The target is a DUF4189 domain-containing protein from Thiothrix: MLRLRTIAWLMSLSWLAMLPVSLAAKPAPAPANLIKVYKYQGSLQCQGGGEPLAKMRRQLIKRGVKVLAGQCGVDGLIYPAVCGAPDGHINIFTIQRQSLVKAQSQGFDLLRNLPDAQVTYCKPAP

The starting nanobody, numbered sequentially along its chain, is: EVQLVESGGGVVQPGGSLRLSCAASGSDFIIYSAYWYRQAAGIERELIATIDNVSTAKYVDSVKGRFTISRDNSENTMYLQMNSLRAEDTGLYYCAAIIRLRGGVGFYWGQGTLVTVSS

Computed backbone of the complex, before any changes:
């Protein structure tokens, strides 16, 4: 009986080391001629929704913005735990610096204005 | 510092109208998204309308067609026009917003304004 309890203790420690917390890393800086911009997905706590990365990328391309990369992320804010509150999910795009004003007209802002932002895995489309 | 202050609440008969205002006070900020919530006695606070930084509005079904959210970025003020009011619209109405300051981005609440719809 005593030997089985010690084995279970060691197995629980190895599972904690496998947690992917490191996957929510800060975004890498863009090269000098490129910038990162973001827009909220518009998803809500309990309710989900929002604009997926791929759809939002297509909206930028339709406006003549060259999009070099897209990433999912979070704004890094603390929200009250309330259904219908924002969940902080964002789409991040790497674009040419000269496209900034055009992206801003579509509701994007500079990612550097969101200092606690973190890159995350994207949820699969439903 | 940013503070959100609601006003325009009051007592109104069924079928009446009210216009709520949410004024953001302070300087050197940008409002990204704004929200209206309501809370009836004994019920959890519920979202009713959203507006983003390009004035795209969304509504829950219970208010769609009766309520209109809007914003005036030059006055840093958000509005909720409430038409065809019903007894079930009675409650405390809160605004909230995602706001960029020099020190970063935050989510802010107002203190609420009371709306009473009664005959």
């Amino acid at each position: 009986m005593l030997r089985l309890r010690t084995i279970a203790w060691l197995m629980s420690l190895s599972w904690l080391a496998m947690l992917p917390v490191s996957l929510a890393a800060k975004p890498a800086p863009a090269p000098a001629n490129l910038i990162k911009v973001y827009k909220y997905q518009g998803s809500l706590q309990c309710q989900g929704g929002g604009e997926p990365l791929a759809k939002m990328r297509r909206q930028l391309i339709k406006r003549g913005v060259k999009v070099l990369a897209g990433q999912c992320g979070v704004d890094g804010l603390i929200y009250p735990a309330v259904c219908g509150a924002p969940d902080g999910h964002i789409n991040i795009f790497t674009i040419q610096r000269q496209s900034l004003v055009k992206a801003q007209s579509q509701g994007f802002d500079l990612l550097r204005n969101l200092p606690d932002a973190q890159v995350t895995y994207c949820k699969p489309a439903p | 510092e940013v503070q959100l202050v609601e006003s325009g609440g009051g007592v109104v008969q069924p079928g009446g109208s009210l216009r709520l205002s949410c004024a953001a006070s302070g300087s050197d900020f940008i409002i990204y998204s704004a929200y209206w919530y309501r809370q009836a006695a004994g019920i959890e606070r519920e979202l009713i309308a959203t507006i983003d930084n390009v004035s795209t509005a969304k509504y829950v079904d219970s208010v769609k067609g009766r309520f209109t959210i809007s914003r005036d970025n030059s006055e840093n003020t958000m509005y909720l026009q409430m038409n065809s009011l019903r007894a079930e619209d009675t409650g405390l109405y809160y605004c909230a917003a995602i706001i960029r300051l020099r020190g970063g981005v935050g989510f802010y609440w107002g203190q609420g304004t009371l709306v009473t719809v009664s005959s």

All structures and effects on binding described here come from computation, and none has been measured.

Asn53Asp/Arg100Asn scores far below the starting design. In the starting complex, the binder's Asn53 in CDR2 hydrogen-bonds to the backbone of target Gly107, while Arg100 in CDR3 forms a salt bridge with target Asp109 and a hydrogen bond with target Asn113. The variant cannot be placed reliably on the target. Removing a positive charge and adding a negative one near Asp109 is a plausible cause, though the two effects cannot be separated. The start remains the working design.

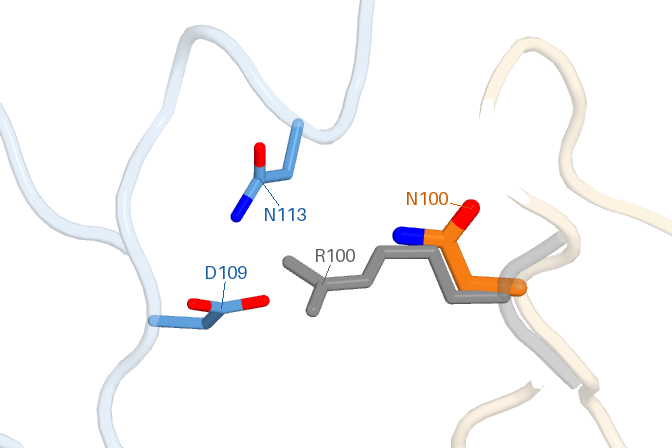
Arg100Asn is laid onto the earlier pose beside target Asp109 and Asn113, with the old side chain in gray, the new one in orange and target residues in blue. Throughout, dashed lines are the polar contacts of just the one model drawn; a bond that most other predictions lack is treated as absent in the text.

Val54Tyr is predicted to impair binding. This CDR2 valine only grazes target Ser105, Gln106 and Gly107, and the tyrosine makes equally marginal contact with target Lys39 and Gln106. The ring appears to add bulk at the edge of the site without finding a surface to settle on.

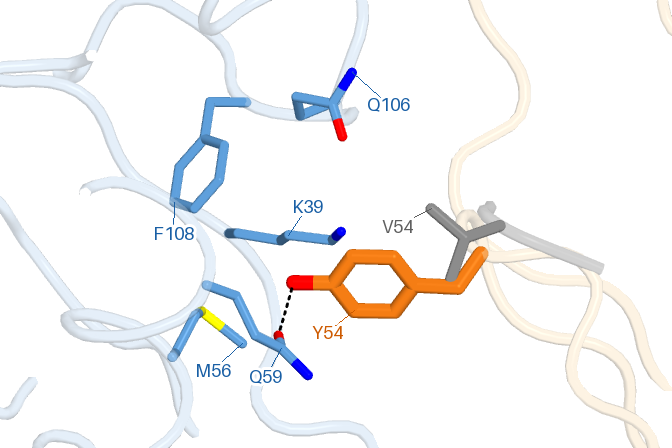
Val54Tyr is shown near target Lys39, Gln106 and Phe108, with the old binder laid onto the new pose.

Asn53Gln/Arg100Leu falls far below the working design. No dependable complex emerges, so the new contacts are unknown. Leucine cannot replace arginine's charge pairing with target Asp109, and glutamine's extra methylene may carry the amide out of register with the backbone of target Gly107. Either change could contribute.

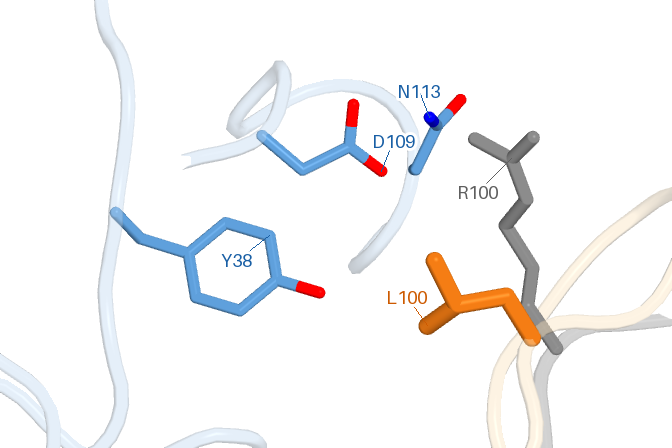
Arg100Leu is shown with target Tyr38, Asp109 and Asn113.

Asn53His on its own scores below the working design. Histidine still lies against target Gly107 but loses the hydrogen bond to its backbone. A backbone partner has little freedom to adjust, so the result suggests that the length and geometry of asparagine's amide matter more than polarity alone.

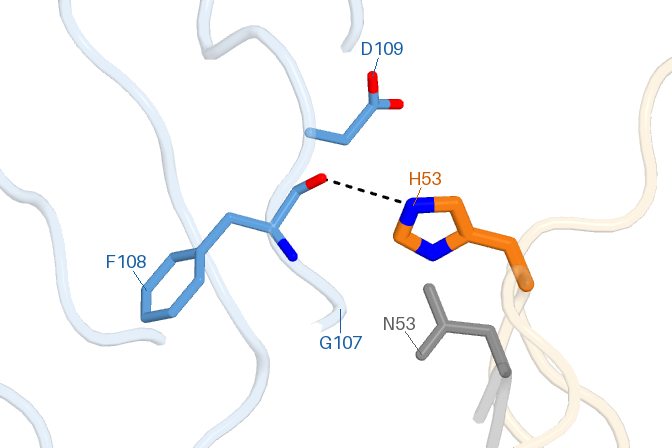
Asn53His is shown beside target Gly107, Phe108 and Asp109.

Leu101Ser/Gly104Lys is predicted to improve binding and becomes the working design. Neither CDR3 position keeps a consistent contact with the target before or after, so the contacts do not explain the gain. Removing a hydrophobic side chain or replacing a flexible glycine might alter the loop's preferred shape, but neither substitution can be credited individually.

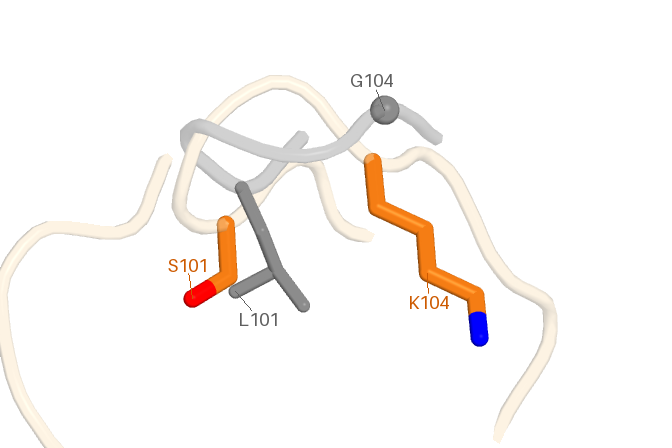
Leu101Ser/Gly104Lys is shown with no target residue near enough to draw.

With Phe107Val, the design scores far below the working design. The binder's Phe107, in CDR3, rests against target Tyr79, Pro80 and Pro86, and the valine variant has no reliable placement. Aromatic faces pack well against proline and tyrosine rings, and a short branched side chain probably cannot span this stretch of target loop.

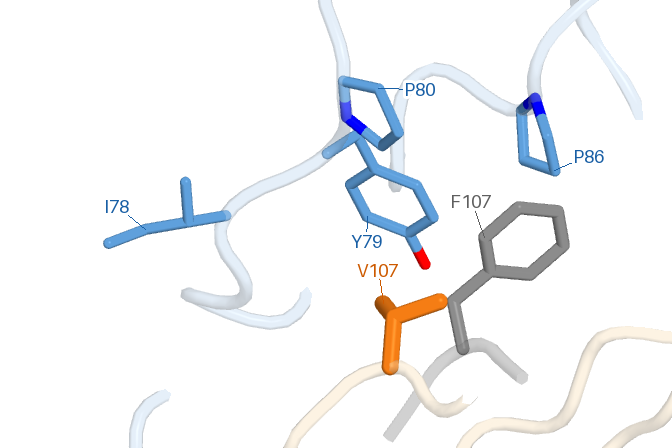
Phe107Val is shown among target Ile78, Tyr79, Pro80 and Pro86.

Phe107Trp is predicted to impair binding severely. Tryptophan reaches the same target residues as phenylalanine, Tyr79, Pro80 and Pro86, so no missing partner accounts for the drop. Taken with the valine result, it suggests a close fit in which the size and shape of the ring matter as well as its aromatic character.

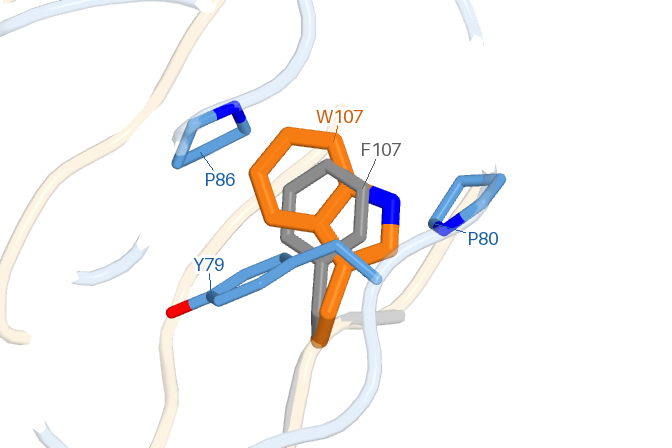
Phe107Trp is shown with target Tyr79, Pro80 and Pro86.

Ile98Trp/Val105Asn scores far below the working design. Both original CDR3 residues make hydrophobic contacts, Ile98 with target Tyr40, Tyr79 and Pro86, and Val105 with target Leu77 and Leu114. The variant's binding mode is too uncertain to interpret. Tryptophan may crowd the first site, and asparagine would put an amide between leucine side chains that offer it no hydrogen bonds.

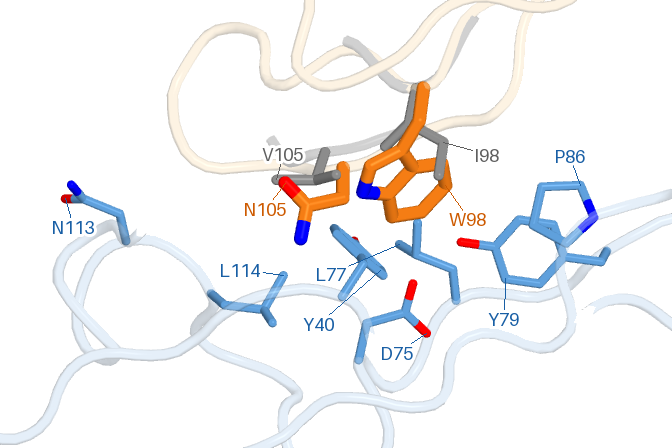
Ile98Trp/Val105Asn is laid onto the earlier pose, with target Tyr40, Leu77, Tyr79, Pro86 and Leu114.

Ile98Val brings a large predicted loss of binding. Valine keeps the contact with target Tyr40 but no longer reaches target Tyr79 or Pro86. The side chain is still hydrophobic and branched, and only one carbon shorter, which points to isoleucine's reach across these rings as the important feature.

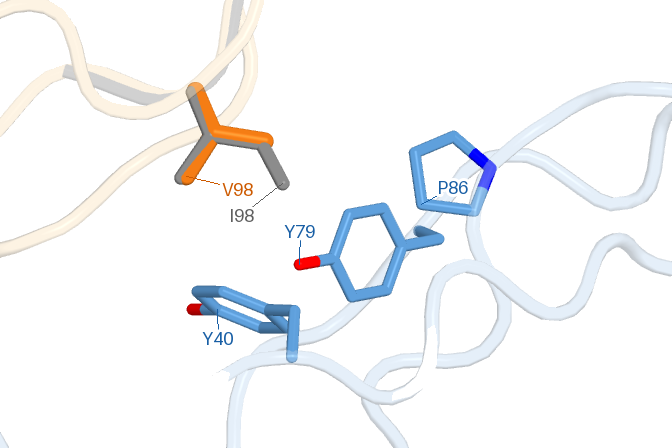
Ile98Val is shown with target Tyr40, Tyr79 and Pro86.

Ile98Met/Arg100Asn is predicted to impair binding greatly. Methionine retains target Tyr40 and Tyr79 but loses Pro86. Asparagine at binder position 100 gives up the salt bridge to target Asp109 and only brushes target Asn113, and the binder's Phe107 also parts from target Pro80. Packing and charge pairing deteriorate together, so the cost cannot be assigned to one substitution.

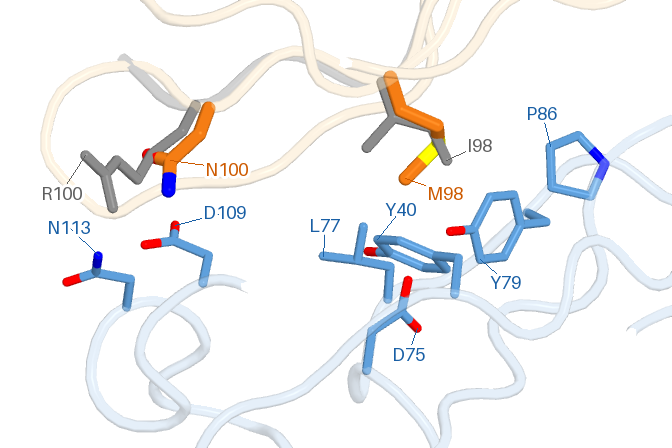
Ile98Met/Arg100Asn is shown with target Tyr40, Tyr79, Pro86, Asp109 and Asn113.

Tyr32Asn scores above the working design and is carried forward. The CDR1 tyrosine hydrogen-bonds to target Tyr38 and Asp109, whereas asparagine gives up those bonds and sits against target Tyr40. The binder's Ile98 also loses its contact with target Tyr79. These changes offer no obvious reason for a gain. The smaller residue may let CDR1 sit more comfortably, and a modelled hydrogen bond is evidently not always worth preserving.

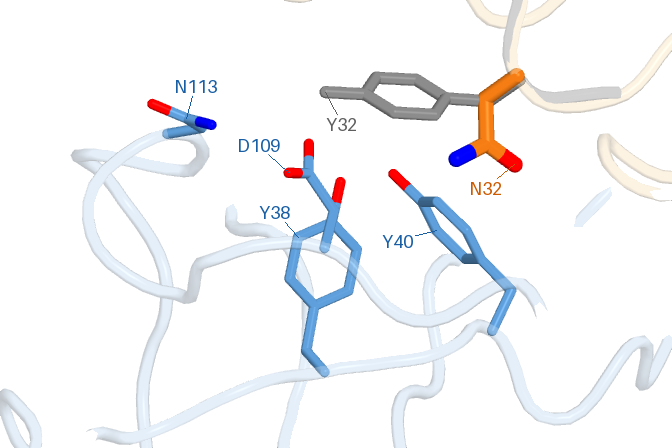
Tyr32Asn is shown with target Tyr38, Tyr40, Asp109 and Asn113.

Asn53Gln/Ile98Tyr lands far below the updated working design. Glutamine touches target Gly107 without bonding to its backbone. The new tyrosine packs against target Tyr40, Leu77, Tyr79 and Pro86 and hydrogen-bonds to Tyr79, but other binder residues let go: Asn32 of target Tyr40, Val105 of target Leu77 and Phe107 of target Pro80. The larger ring may make its own contacts at its neighbours' expense, although the lost bond at position 53 could share the blame.

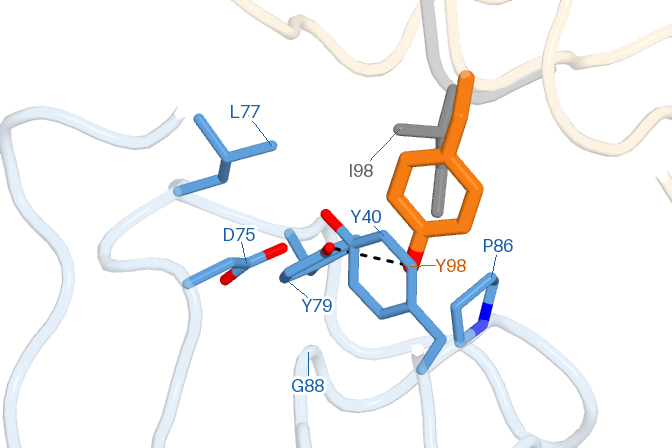
Ile98Tyr is shown among target Tyr40, Leu77, Tyr79 and Pro86.

Phe29Leu is predicted to improve binding, and it joins the working design. Neither residue at this CDR1 position engages the target in a sustained way, leaving the result unexplained by contacts. An indirect effect on how the loop packs against the rest of the nanobody is possible.

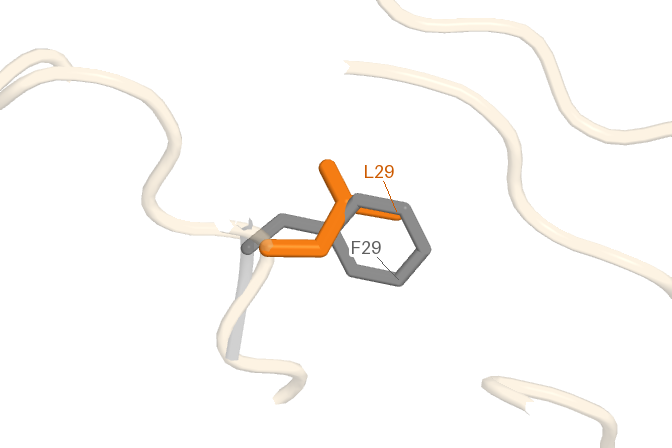
Phe29Leu is shown with no target residue close enough to appear.

Asn53His/Ile98Asn scores far below the working design. Histidine again lacks the backbone bond to target Gly107. Asparagine at binder position 98 keeps target Tyr40 and hydrogen-bonds to target Tyr79, but loses Pro86. Elsewhere, binder Val105 leaves target Leu77 and binder Leu47 meets target Leu44. The new contacts apparently do not make up for the lost backbone bond and nonpolar packing.

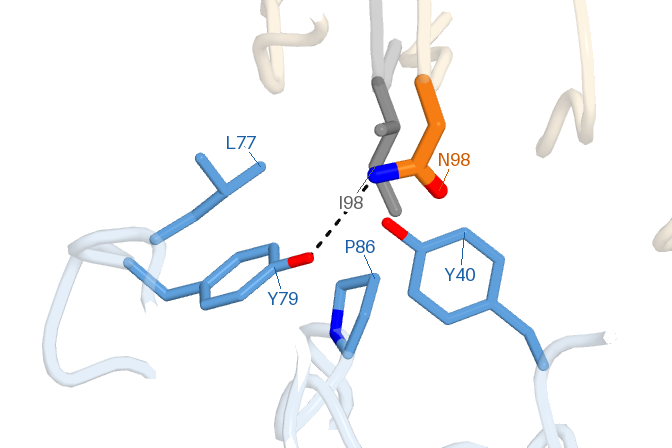
Ile98Asn is shown with target Tyr40, Leu77, Tyr79 and Pro86.

Val54Thr leaves predicted binding essentially unchanged, and valine is retained. In the working design, Val54 now rests against target Gln106, while threonine only skims target Gln106 and Gly107. The two side chains have nearly the same shape, so this peripheral position seems to tolerate a hydroxyl on a small residue better than the bulk of tyrosine.

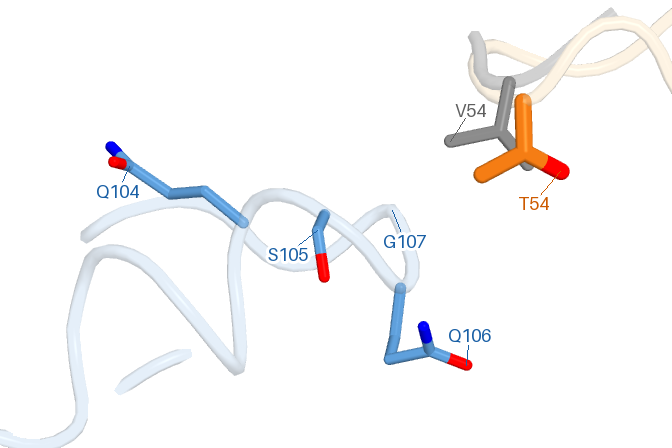
Val54Thr is shown beside target Gln104, Ser105, Gln106 and Gly107.

Tyr35Arg is predicted to impair binding sharply. The CDR1 tyrosine lies against target Pro86, which arginine hardly reaches, and the binder's Ile98 loses that proline too. A new hydrogen bond from binder Asn32 to target Tyr38 and a contact between binder Leu47 and target Leu44 do not compensate. A flexible, charged side chain is probably a poor replacement for a flat ring against proline.

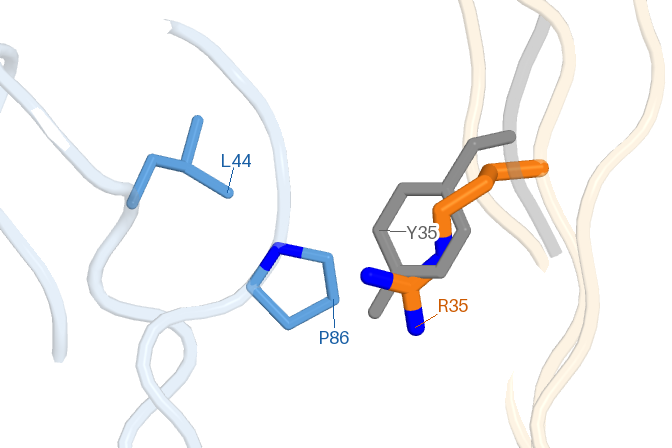
Tyr35Arg is shown with target Leu44 and Pro86.

Asn53Ala/Val105Leu comes in far below the working design. Alanine loses both the hydrogen bond and the packing with target Gly107, while leucine keeps valine's partners, target Leu77 and Leu114. The visible loss is at binder position 53, in keeping with the histidine result, but a cost from the larger leucine cannot be excluded.

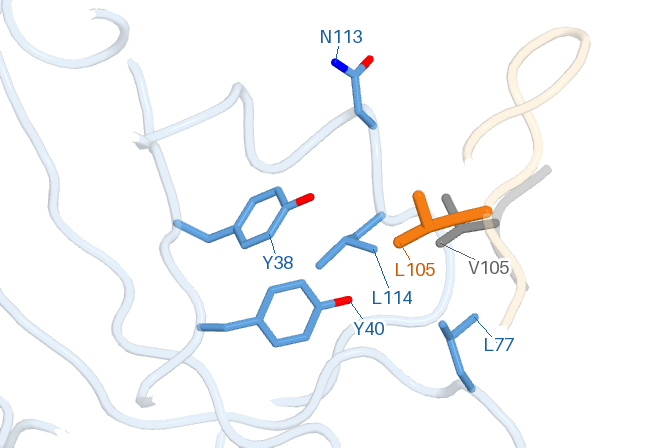
Val105Leu is shown with target Tyr40, Leu77, Asn113 and Leu114.

The best design overall carries Phe29Leu/Tyr32Asn/Leu101Ser/Gly104Lys, scores far above the start and has a confidently predicted interface. Its sequence is: EVQLVESGGGVVQPGGSLRLSCAASGSDLIINSAYWYRQAAGIERELIATIDNVSTAKYVDSVKGRFTISRDNSENTMYLQMNSLRAEDTGLYYCAAIIRSRGKVGFYWGQGTLVTVSS

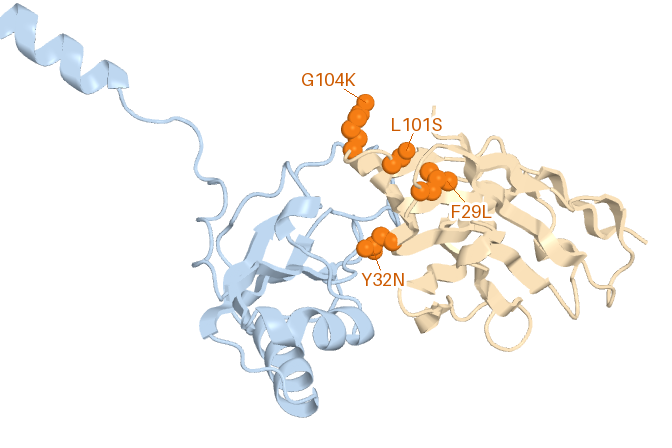
The final complex is shown with the target in pale blue, the binder in pale orange and the side chains that differ from the start as orange spheres.

The predictions favor a binder that fits closely around the target's Tyr40, Tyr79, Pro80 and Pro86. That means tyrosine at binder position 35, isoleucine at 98 and phenylalanine at 107, each supported by a large predicted loss when substituted alone. Binder Val105 extends the nonpolar surface to target Leu77 and Leu114, though it is never varied by itself. In the framework, Tyr37 hydrogen-bonds to the backbone of target Gly84 and Trp109 rests on target Pro80, but neither is tested.

On the polar side, the predictions favor asparagine at binder position 53 for its bond to the backbone of target Gly107. They also point to arginine at 100 opposite target Asp109, with less certainty because it is only replaced alongside other substitutions. Asparagine is preferred to tyrosine at binder position 32, and a small residue such as valine or threonine suits 54. The changes to avoid are shrinking or enlarging the closely fitted hydrophobic residues, putting charge against target Pro86, and giving up the Gly107 backbone bond or the Asp109 salt bridge. Loop positions that make no lasting target contact appear more open to change, with binder Leu29 and the pair of Ser101 and Lys104 favored there.